# Side-chain choices in a minibinder against a DUF4352 protein

The target is a DUF4352 domain-containing protein from Phyllobacteriaceae: MRIFGPAGFSSTRFFFTPGRFCRAALLALLPLTALDARAEQQLVWATGAYSFSDERGGFRITGASGIGTKEDPLVITEELNSATPVTLAIRTTRPIQPFGKAGDFANGLMYMRIDVLNNSGQAWVEFQFELQEILDQPSVFGDGLSFDQRNKTPENIWSSSYADFDRNFEPYDRLLFKNGKIDPLKTASFYFLITDYTPRWTFYLVQDPRIPSS

The starting design is a helical minibinder of 74 residues: MTLREWLKEYNDATHIEIEEMFDALDVELAEDVLNGFEEVIESDDYDDQEKEYLEHLQHFIEDIYERLKEAENQ

Predicted structure:
Amino acid sequence: MRIFGPAGFSSTRFFFTPGRFCRAALLALLPLTALDARAEQQLVWATGAYSFSDERGGFRITGASGIGTKEDPLVITEELNSATPVTLAIRTTRPIQPFGKAGDFANGLMYMRIDVLNNSGQAWVEFQFELQEILDQPSVFGDGLSFDQRNKTPENIWSSSYADFDRNFEPYDRLLFKNGKIDPLKTASFYFLITDYTPRWTFYLVQDPRIPSS
Amino acid sequence: MTLREWLKEYNDATHIEIEEMFDALDVELAEDVLNGFEEVIESDDYDDQEKEYLEHLQHFIEDIYERLKEAENQ
């Protein structure tokens, strides 16, 4: 059976009764200006064939550039305010075409650099990235989304602040930088390749700094 | 189906259709498609960026093929 994953399950018209909102005028006032402000900020950073959003909270994007080639990688500059995991939402802004020219199409080869300011007040002794095709579900090898499945050289994966990395495809697509640190108010760069042979209009990158612990 | 025919469909497909294309790979189709990569990568029909993509795609399909062969032997 073929999967109807993206076909929205919208047969809830029978179960979705329009409620009568009668009384709480205070509830009506509650969200108006805040919602508008948040909605305006969700359309923040477009470059190449993609847009990048900090809509999930816990961090702030401060810049985006590049088209995603090796010579002109997608560069996302960010500030993280805690050591809790934060999720970058990545969406296409151009048609998906696997062999399309970078910048003109969302293809399945994205060279990325992420520049992160540590504004958490804590040192980060490791830093993990995790790809998710479906929000809150780690990507697995078979979904086509991965950190450079065929990179035979380490030149596509490096960090300014960590000497080593572990790249895992199983059970989950994760990239752990280790043997280093980012002290408070310092920045670090992370460079990697994302490959996706079943490109989707949206996917996610979880950013998970790690503090010293026992 | 040849690799060049497969690639034309793949490059024109929506993401749902691409998922269906990979789901439709069986041992025979995967062999037919994989047999075409050496010629296509060595040709002048693709630029360096496209050839990089093709090398990555080849290995992804090789991994699918290996899994299909393993399932066939069970």

The site consists mostly of target loops. Binder helix 1 lies against target Pro98 and Phe99, and helix 2 meets the stretch from Tyr197 to Arg200. Helix 4 runs from target Phe99 past Tyr197 to Arg150, Phe141 and Glu170. Below, residues numbered up to 74 are the binder's, and all higher numbers are the target's.

All structures and outcomes here come from computation, not from experiment. Each variant is compared with the working design, meaning the best design so far.

## 1. Phe60Tyr

Problem: Binder Phe60, on helix 4, rests against target Gly144 and Tyr197. What does adding a hydroxyl to its ring do?

Solution: The variant comes out ahead in the prediction, and Tyr60 joins the working design. It keeps both contacts and also reaches target Phe141. Tyrosine probably preserves the ring's fit while extending a polar tip toward the target backbone.

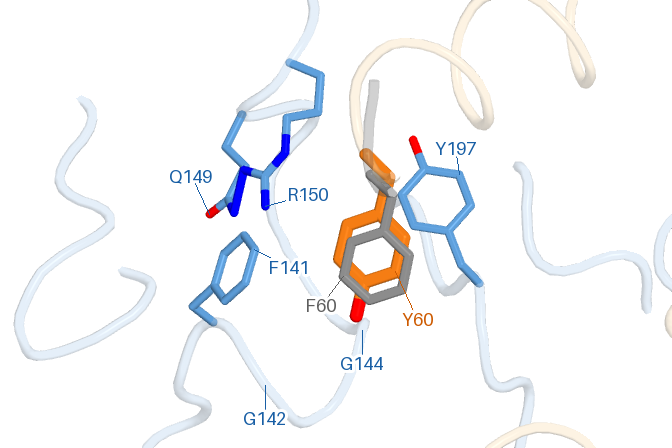
Phe60Tyr, with the old side chain in gray, the new one in orange, and target residues including Phe141, Gly144 and Tyr197 in blue. These views use one predicted model apiece and draw its polar contacts as dashes; the text counts only contacts that most of the models share.

## 2. Ile18Arg

Problem: On helix 2, binder Ile18 touches target Pro98 and Thr198. How does a long, positively charged arginine compare?

Solution: The prediction puts it far ahead, so Arg18 is carried forward. It touches only Pro98 here, while binder Asn11 gains hydrogen bonding to target Gln97. Arginine may cover the proline with its carbon stem and leave its charge in water, but the contacts do not explain so large a gain.

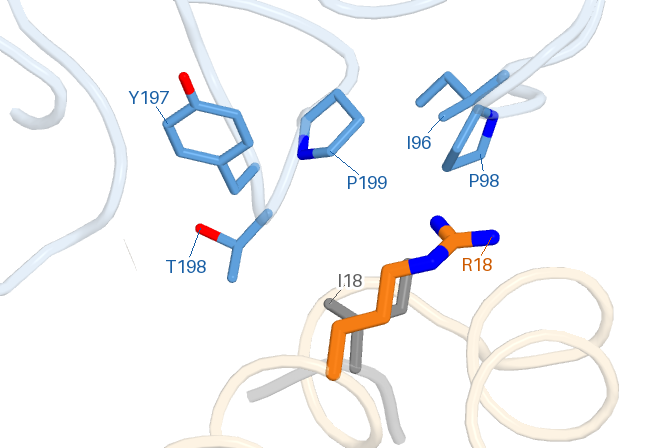
Ile18Arg beside target Ile96, Pro98 and Thr198.

## 3. Tyr10Leu

Problem: Binder Tyr10, on helix 1, lies against target Pro98 and Phe99 and hydrogen-bonds to the backbone of Tyr197. What happens with leucine?

Solution: Leucine comes out behind in the prediction, and Tyr10 stays. Only the Pro98 contact survives at this position. Shorter and without a hydroxyl, leucine apparently cannot bridge the two target loops as tyrosine does.

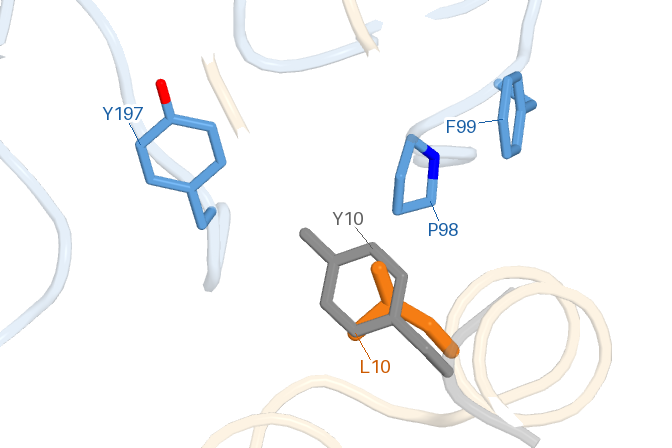
Tyr10Leu with target Pro98, Phe99 and Tyr197.

## 4. Tyr60Trp

Problem: Binder Tyr60 sits among target Phe141, Gly144 and Tyr197. How does a larger aromatic side chain fare there?

Solution: This variant falls behind in the prediction and is set aside. Tryptophan keeps Gly144 and Tyr197 but exchanges Phe141 for target Gln149. Its broad double ring probably suits the space beside Phe141 less well than tyrosine's narrow ring and hydroxyl.

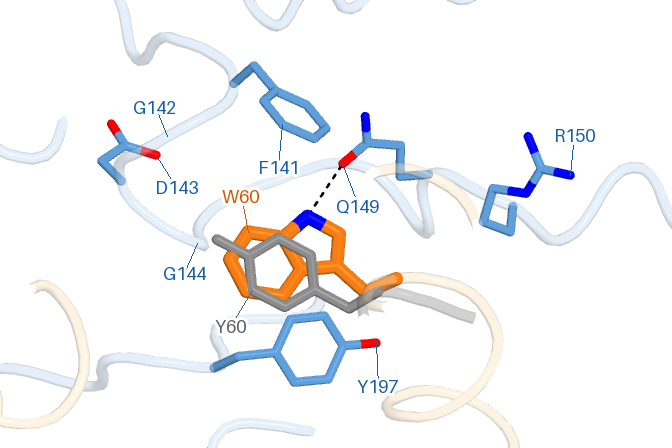
Tyr60Trp among target Phe141, Gly144, Gln149 and Tyr197.

## 5. Arg18Trp

Problem: Binder Arg18 leans on target Pro98. What follows from replacing it with bulky, uncharged tryptophan?

Solution: In the prediction, tryptophan comes out behind, so Arg18 remains. The new ring touches target Ile96, Pro98, Thr198 and Pro199, yet binder Tyr60 and Asp63 both lose target Phe141. The bulk may shift the binder, gaining local contact at the expense of the fit elsewhere.

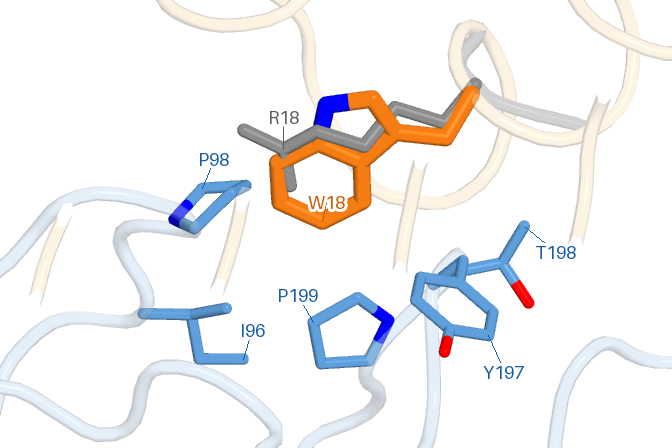
Arg18Trp beside target Ile96, Pro98, Thr198 and Pro199.

## 6. Arg67Asn

Problem: Binder Arg67, late in helix 4, lies against target Phe141 and forms a salt bridge with Glu170. What is the effect of a short, neutral asparagine?

Solution: The change leaves the variant behind in the prediction and is dropped. Asn67 makes no lasting contact with the target. It likely lacks both the reach to cover Phe141 and the charge to pair with Glu170.

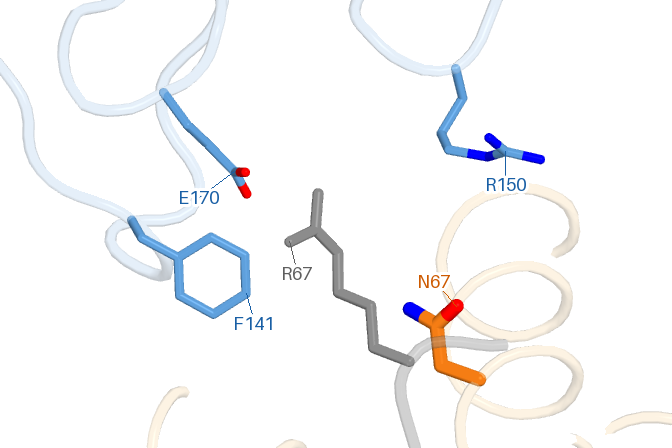
Arg67Asn with target Phe141, Arg150 and Glu170.

## 7. Arg67Glu

Problem: Glutamate is longer than asparagine and negatively charged. How does it do in place of binder Arg67, which contacts target Phe141 and Glu170?

Solution: It too comes out behind in the prediction, and Arg67 is retained. Glu67 only grazes Phe141, and binder Tyr60 and Asp63 lose that ring. An acid cannot replace the salt bridge to Glu170, so both changes at this position suggest a need for length and positive charge.

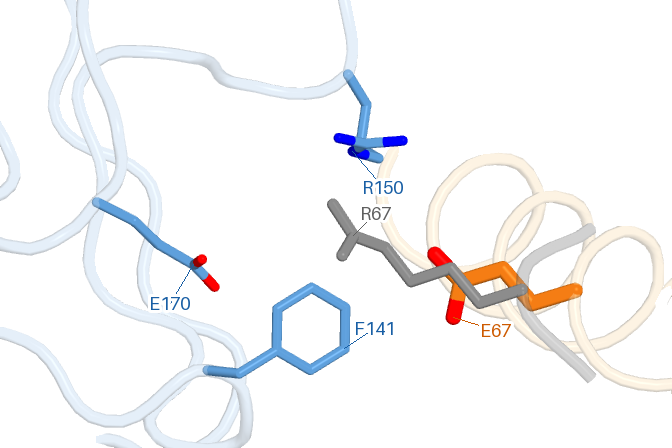
Arg67Glu near target Phe141, Arg150 and Glu170.

## 8. Tyr60Glu

Problem: Binder Tyr60 contacts target Phe141, Gly144 and Tyr197, with Arg150 nearby. What if an acid takes the ring's place?

Solution: The variant lands far behind in the prediction, and Tyr60 stays. Glu60 forms a salt bridge with Arg150 and still touches Tyr197, but gives up Phe141 and Gly144. Binder Arg67 also loses its bridge to target Glu170. The new charge pair seems a poor return for the ring's packing and the cost of drawing an acid out of water.

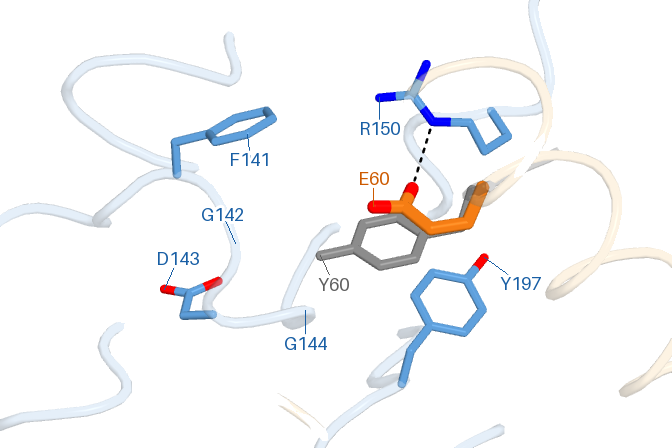
Tyr60Glu among target Phe141, Gly144, Arg150 and Tyr197.

## 9. Glu19Lys

Problem: Binder Glu19, on helix 2, touches target Thr198, forms a salt bridge with Arg200 and lies close to Glu133. What does reversing its charge do?

Solution: Lysine comes out ahead in the prediction and enters the working design. It forms a salt bridge with Glu133 and hydrogen-bonds to Thr198 and the backbone of target Asp143. Turning repulsion into attraction, together with these bonds, probably outweighs the lost pairing with Arg200.

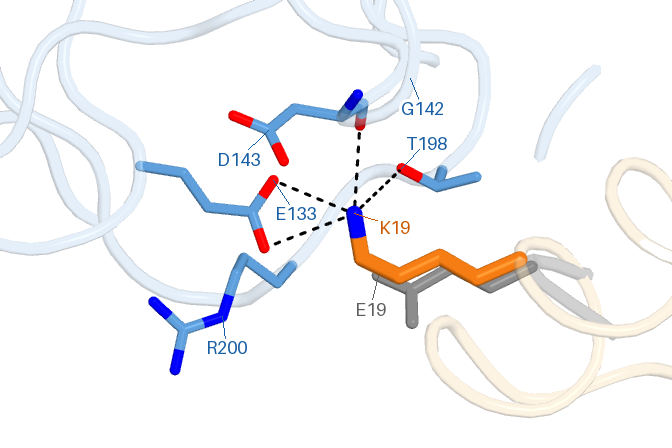
Glu19Lys with target Glu133, Asp143, Thr198 and Arg200.

## 10. Tyr60Thr

Problem: Binder Tyr60 now touches target Phe141, Gly144, Gln149 and Tyr197, and hydrogen-bonds to the backbones of Phe141 and Gly144. How does threonine, a smaller residue with a hydroxyl, compare?

Solution: The prediction places threonine behind, and it is not kept. Of those partners, it reaches only Tyr197. The hydroxyl appears useful when a ring carries it far enough to meet the target backbone.

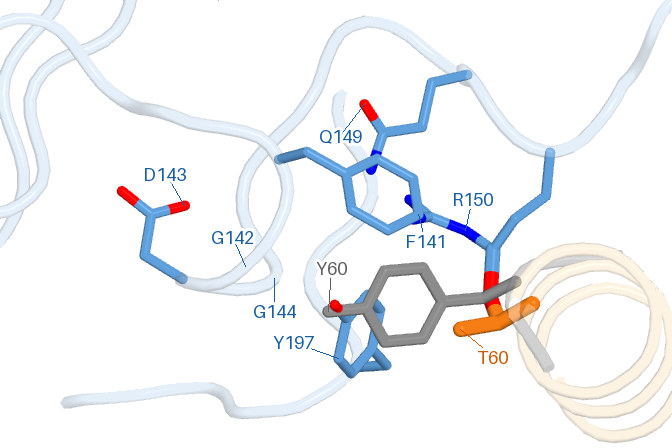
Tyr60Thr beside target Phe141, Gly144, Gln149 and Tyr197.

## 11. Tyr53Phe

Problem: Binder Tyr53, on helix 4, rests on target Pro98 and Phe99. What happens when its hydroxyl is removed?

Solution: The two designs come out about level in the prediction, so Tyr53 stays. Phenylalanine keeps both contacts and adds target Leu109 and Tyr197 without clear benefit. The ring they share probably does the work here.

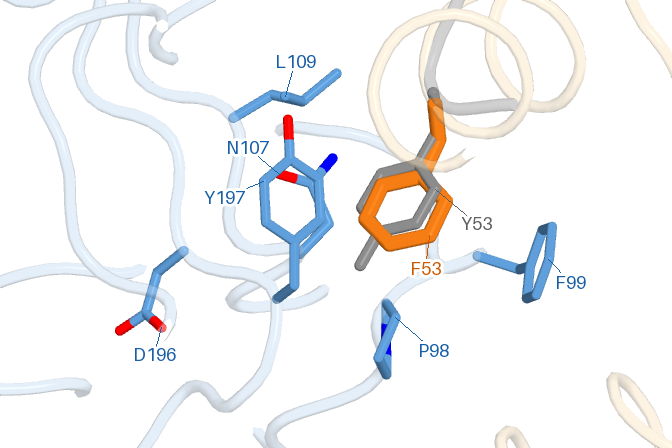
Tyr53Phe with target Pro98, Phe99, Leu109 and Tyr197.

## 12. His59Ile

Problem: Binder His59, on helix 4, lies against target Arg150. How does a branched, nonpolar isoleucine fare?

Solution: The prediction is essentially unchanged, and the working design keeps His59. Isoleucine touches Arg150 and target Gln149, while binder Tyr60 loses Gln149. These shifts may cancel, or the position may simply tolerate either side chain.

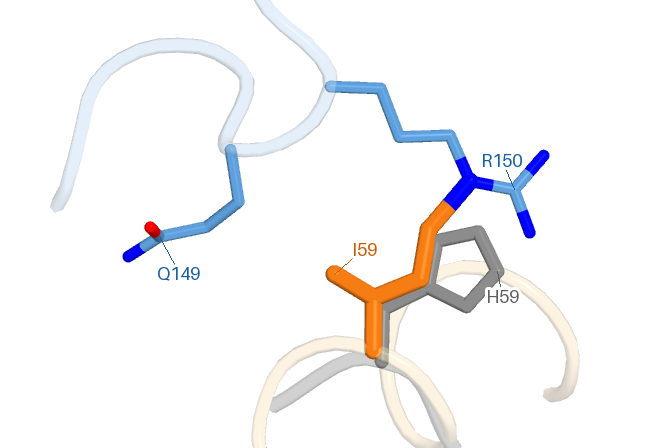
His59Ile beside target Gln149 and Arg150.

## 13. Glu66Asn

Problem: Binder Glu66, on helix 4, forms a salt bridge with target Arg150. What does a neutral asparagine do in its place?

Solution: This variant runs about even in the prediction and is not adopted. Asn66 has no persistent target contact. The lost bridge may be worth little because water competes for such pairs, or because binder Asp63 can also pair with Arg150.

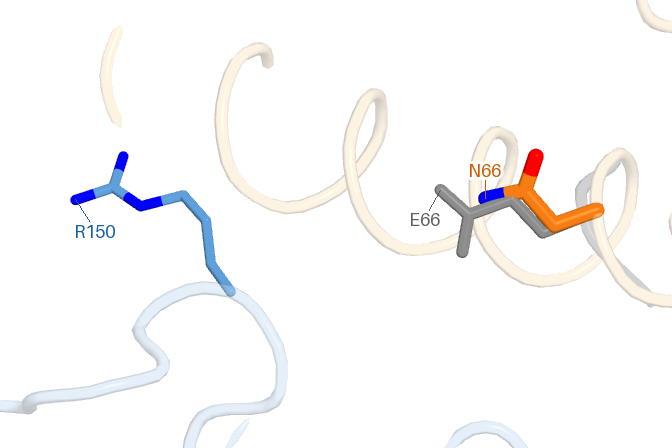
Glu66Asn with target Arg150.

## 14. Phe22Val

Problem: Binder Phe22, on helix 2, sits against target Tyr197 and Thr198. What is the result of using valine, which is also nonpolar but smaller?

Solution: Valine comes out far behind in the prediction, so Phe22 remains. Val22 loses Tyr197 and merely brushes Thr198. It probably leaves a gap at the centre of the interface, and its branched shape is also less suited to a helix.

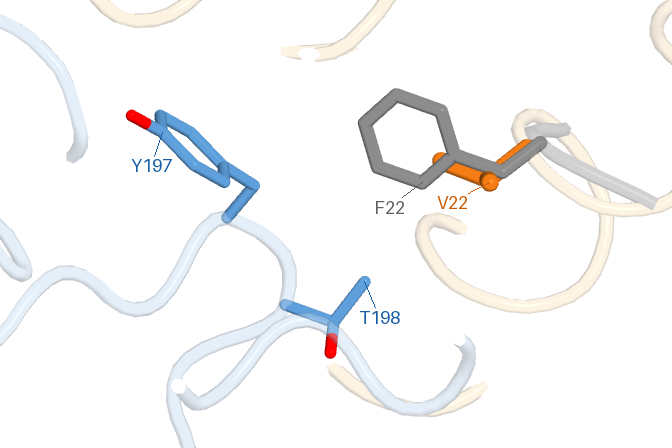
Phe22Val beside target Tyr197 and Thr198.

## 15. Ile64Met

Problem: Binder Ile64, on helix 4, touches target Phe141. How does the longer, more flexible methionine compare?

Solution: Neither design comes out clearly ahead in the prediction, and Ile64 stays. Methionine also touches Phe141, although binder Tyr60 no longer nestles against target Gly144. Either nonpolar side chain seems adequate beside this ring.

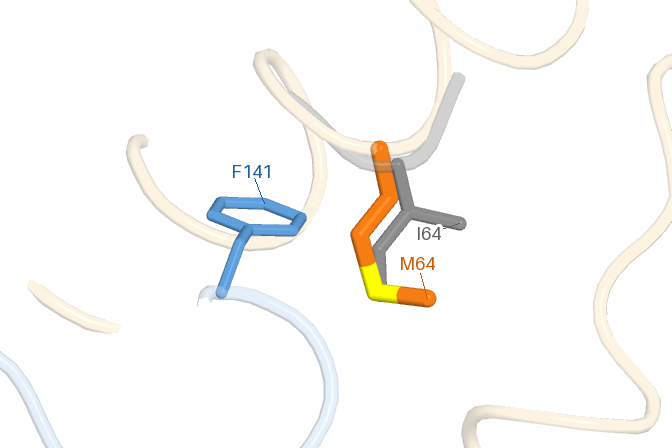
Ile64Met with target Phe141.

## 16. Lys19Ala

Problem: Binder Lys19 pairs with target Glu133 and hydrogen-bonds to Thr198 and the Asp143 backbone. What happens when it is trimmed to alanine?

Solution: Alanine falls behind in the prediction, and Lys19 is kept. Ala19 makes only faint contact with Thr198, with no salt bridge or hydrogen bonds. This suggests that lysine contributes through its own interactions, beyond removing an acid from beside Glu133.

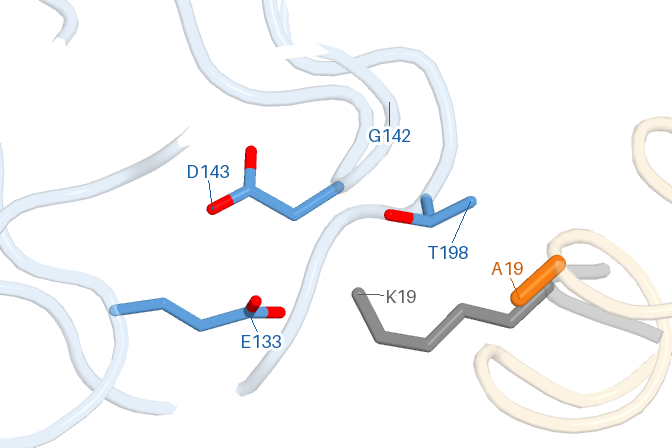
Lys19Ala near target Glu133, Asp143 and Thr198.

## What this target wants from a binder

The best design overall carries Ile18Arg + Glu19Lys + Phe60Tyr. It comes out far ahead of the start in the prediction, with a confidently modelled interface.

Its sequence is: MTLREWLKEYNDATHIERKEMFDALDVELAEDVLNGFEEVIESDDYDDQEKEYLEHLQHYIEDIYERLKEAENQ

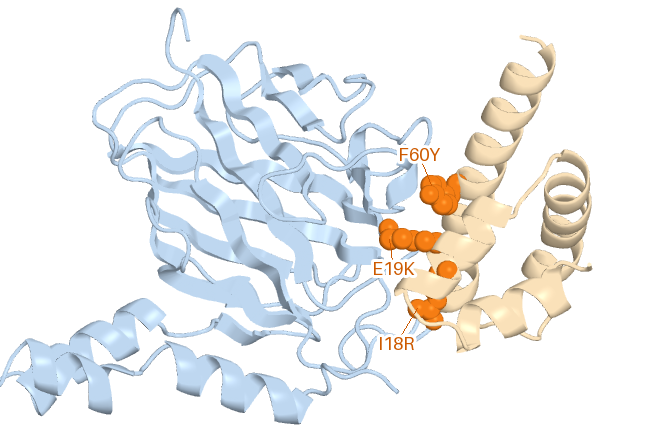
The whole final complex, with the target in pale blue, the binder in pale orange and the side chains of Ile18Arg + Glu19Lys + Phe60Tyr as orange spheres.

The predictions favor aromatic binder residues around target Tyr197. Phe22 covers it and Thr198, Tyr10 links its backbone to Pro98 and Phe99, and Tyr60 extends a hydroxyl to the backbones of Phe141 and Gly144.

They also favor long, positive side chains on the binder: Lys19 facing target Glu133, Arg67 spanning Phe141 and Glu170, and Arg18 beside Pro98, though the reason for that last preference is unclear. Binder positions 53, 59, 64 and 66 each tolerate the one alternative tried.

For predicted binding, the changes most worth avoiding are a small side chain such as valine at binder position 22 and an acid at 60. The predictions also disfavor acids at 19 and 67, shorter side chains at 10, 19, 60 and 67, and tryptophan at 18 or 60, even where it touches more of the target.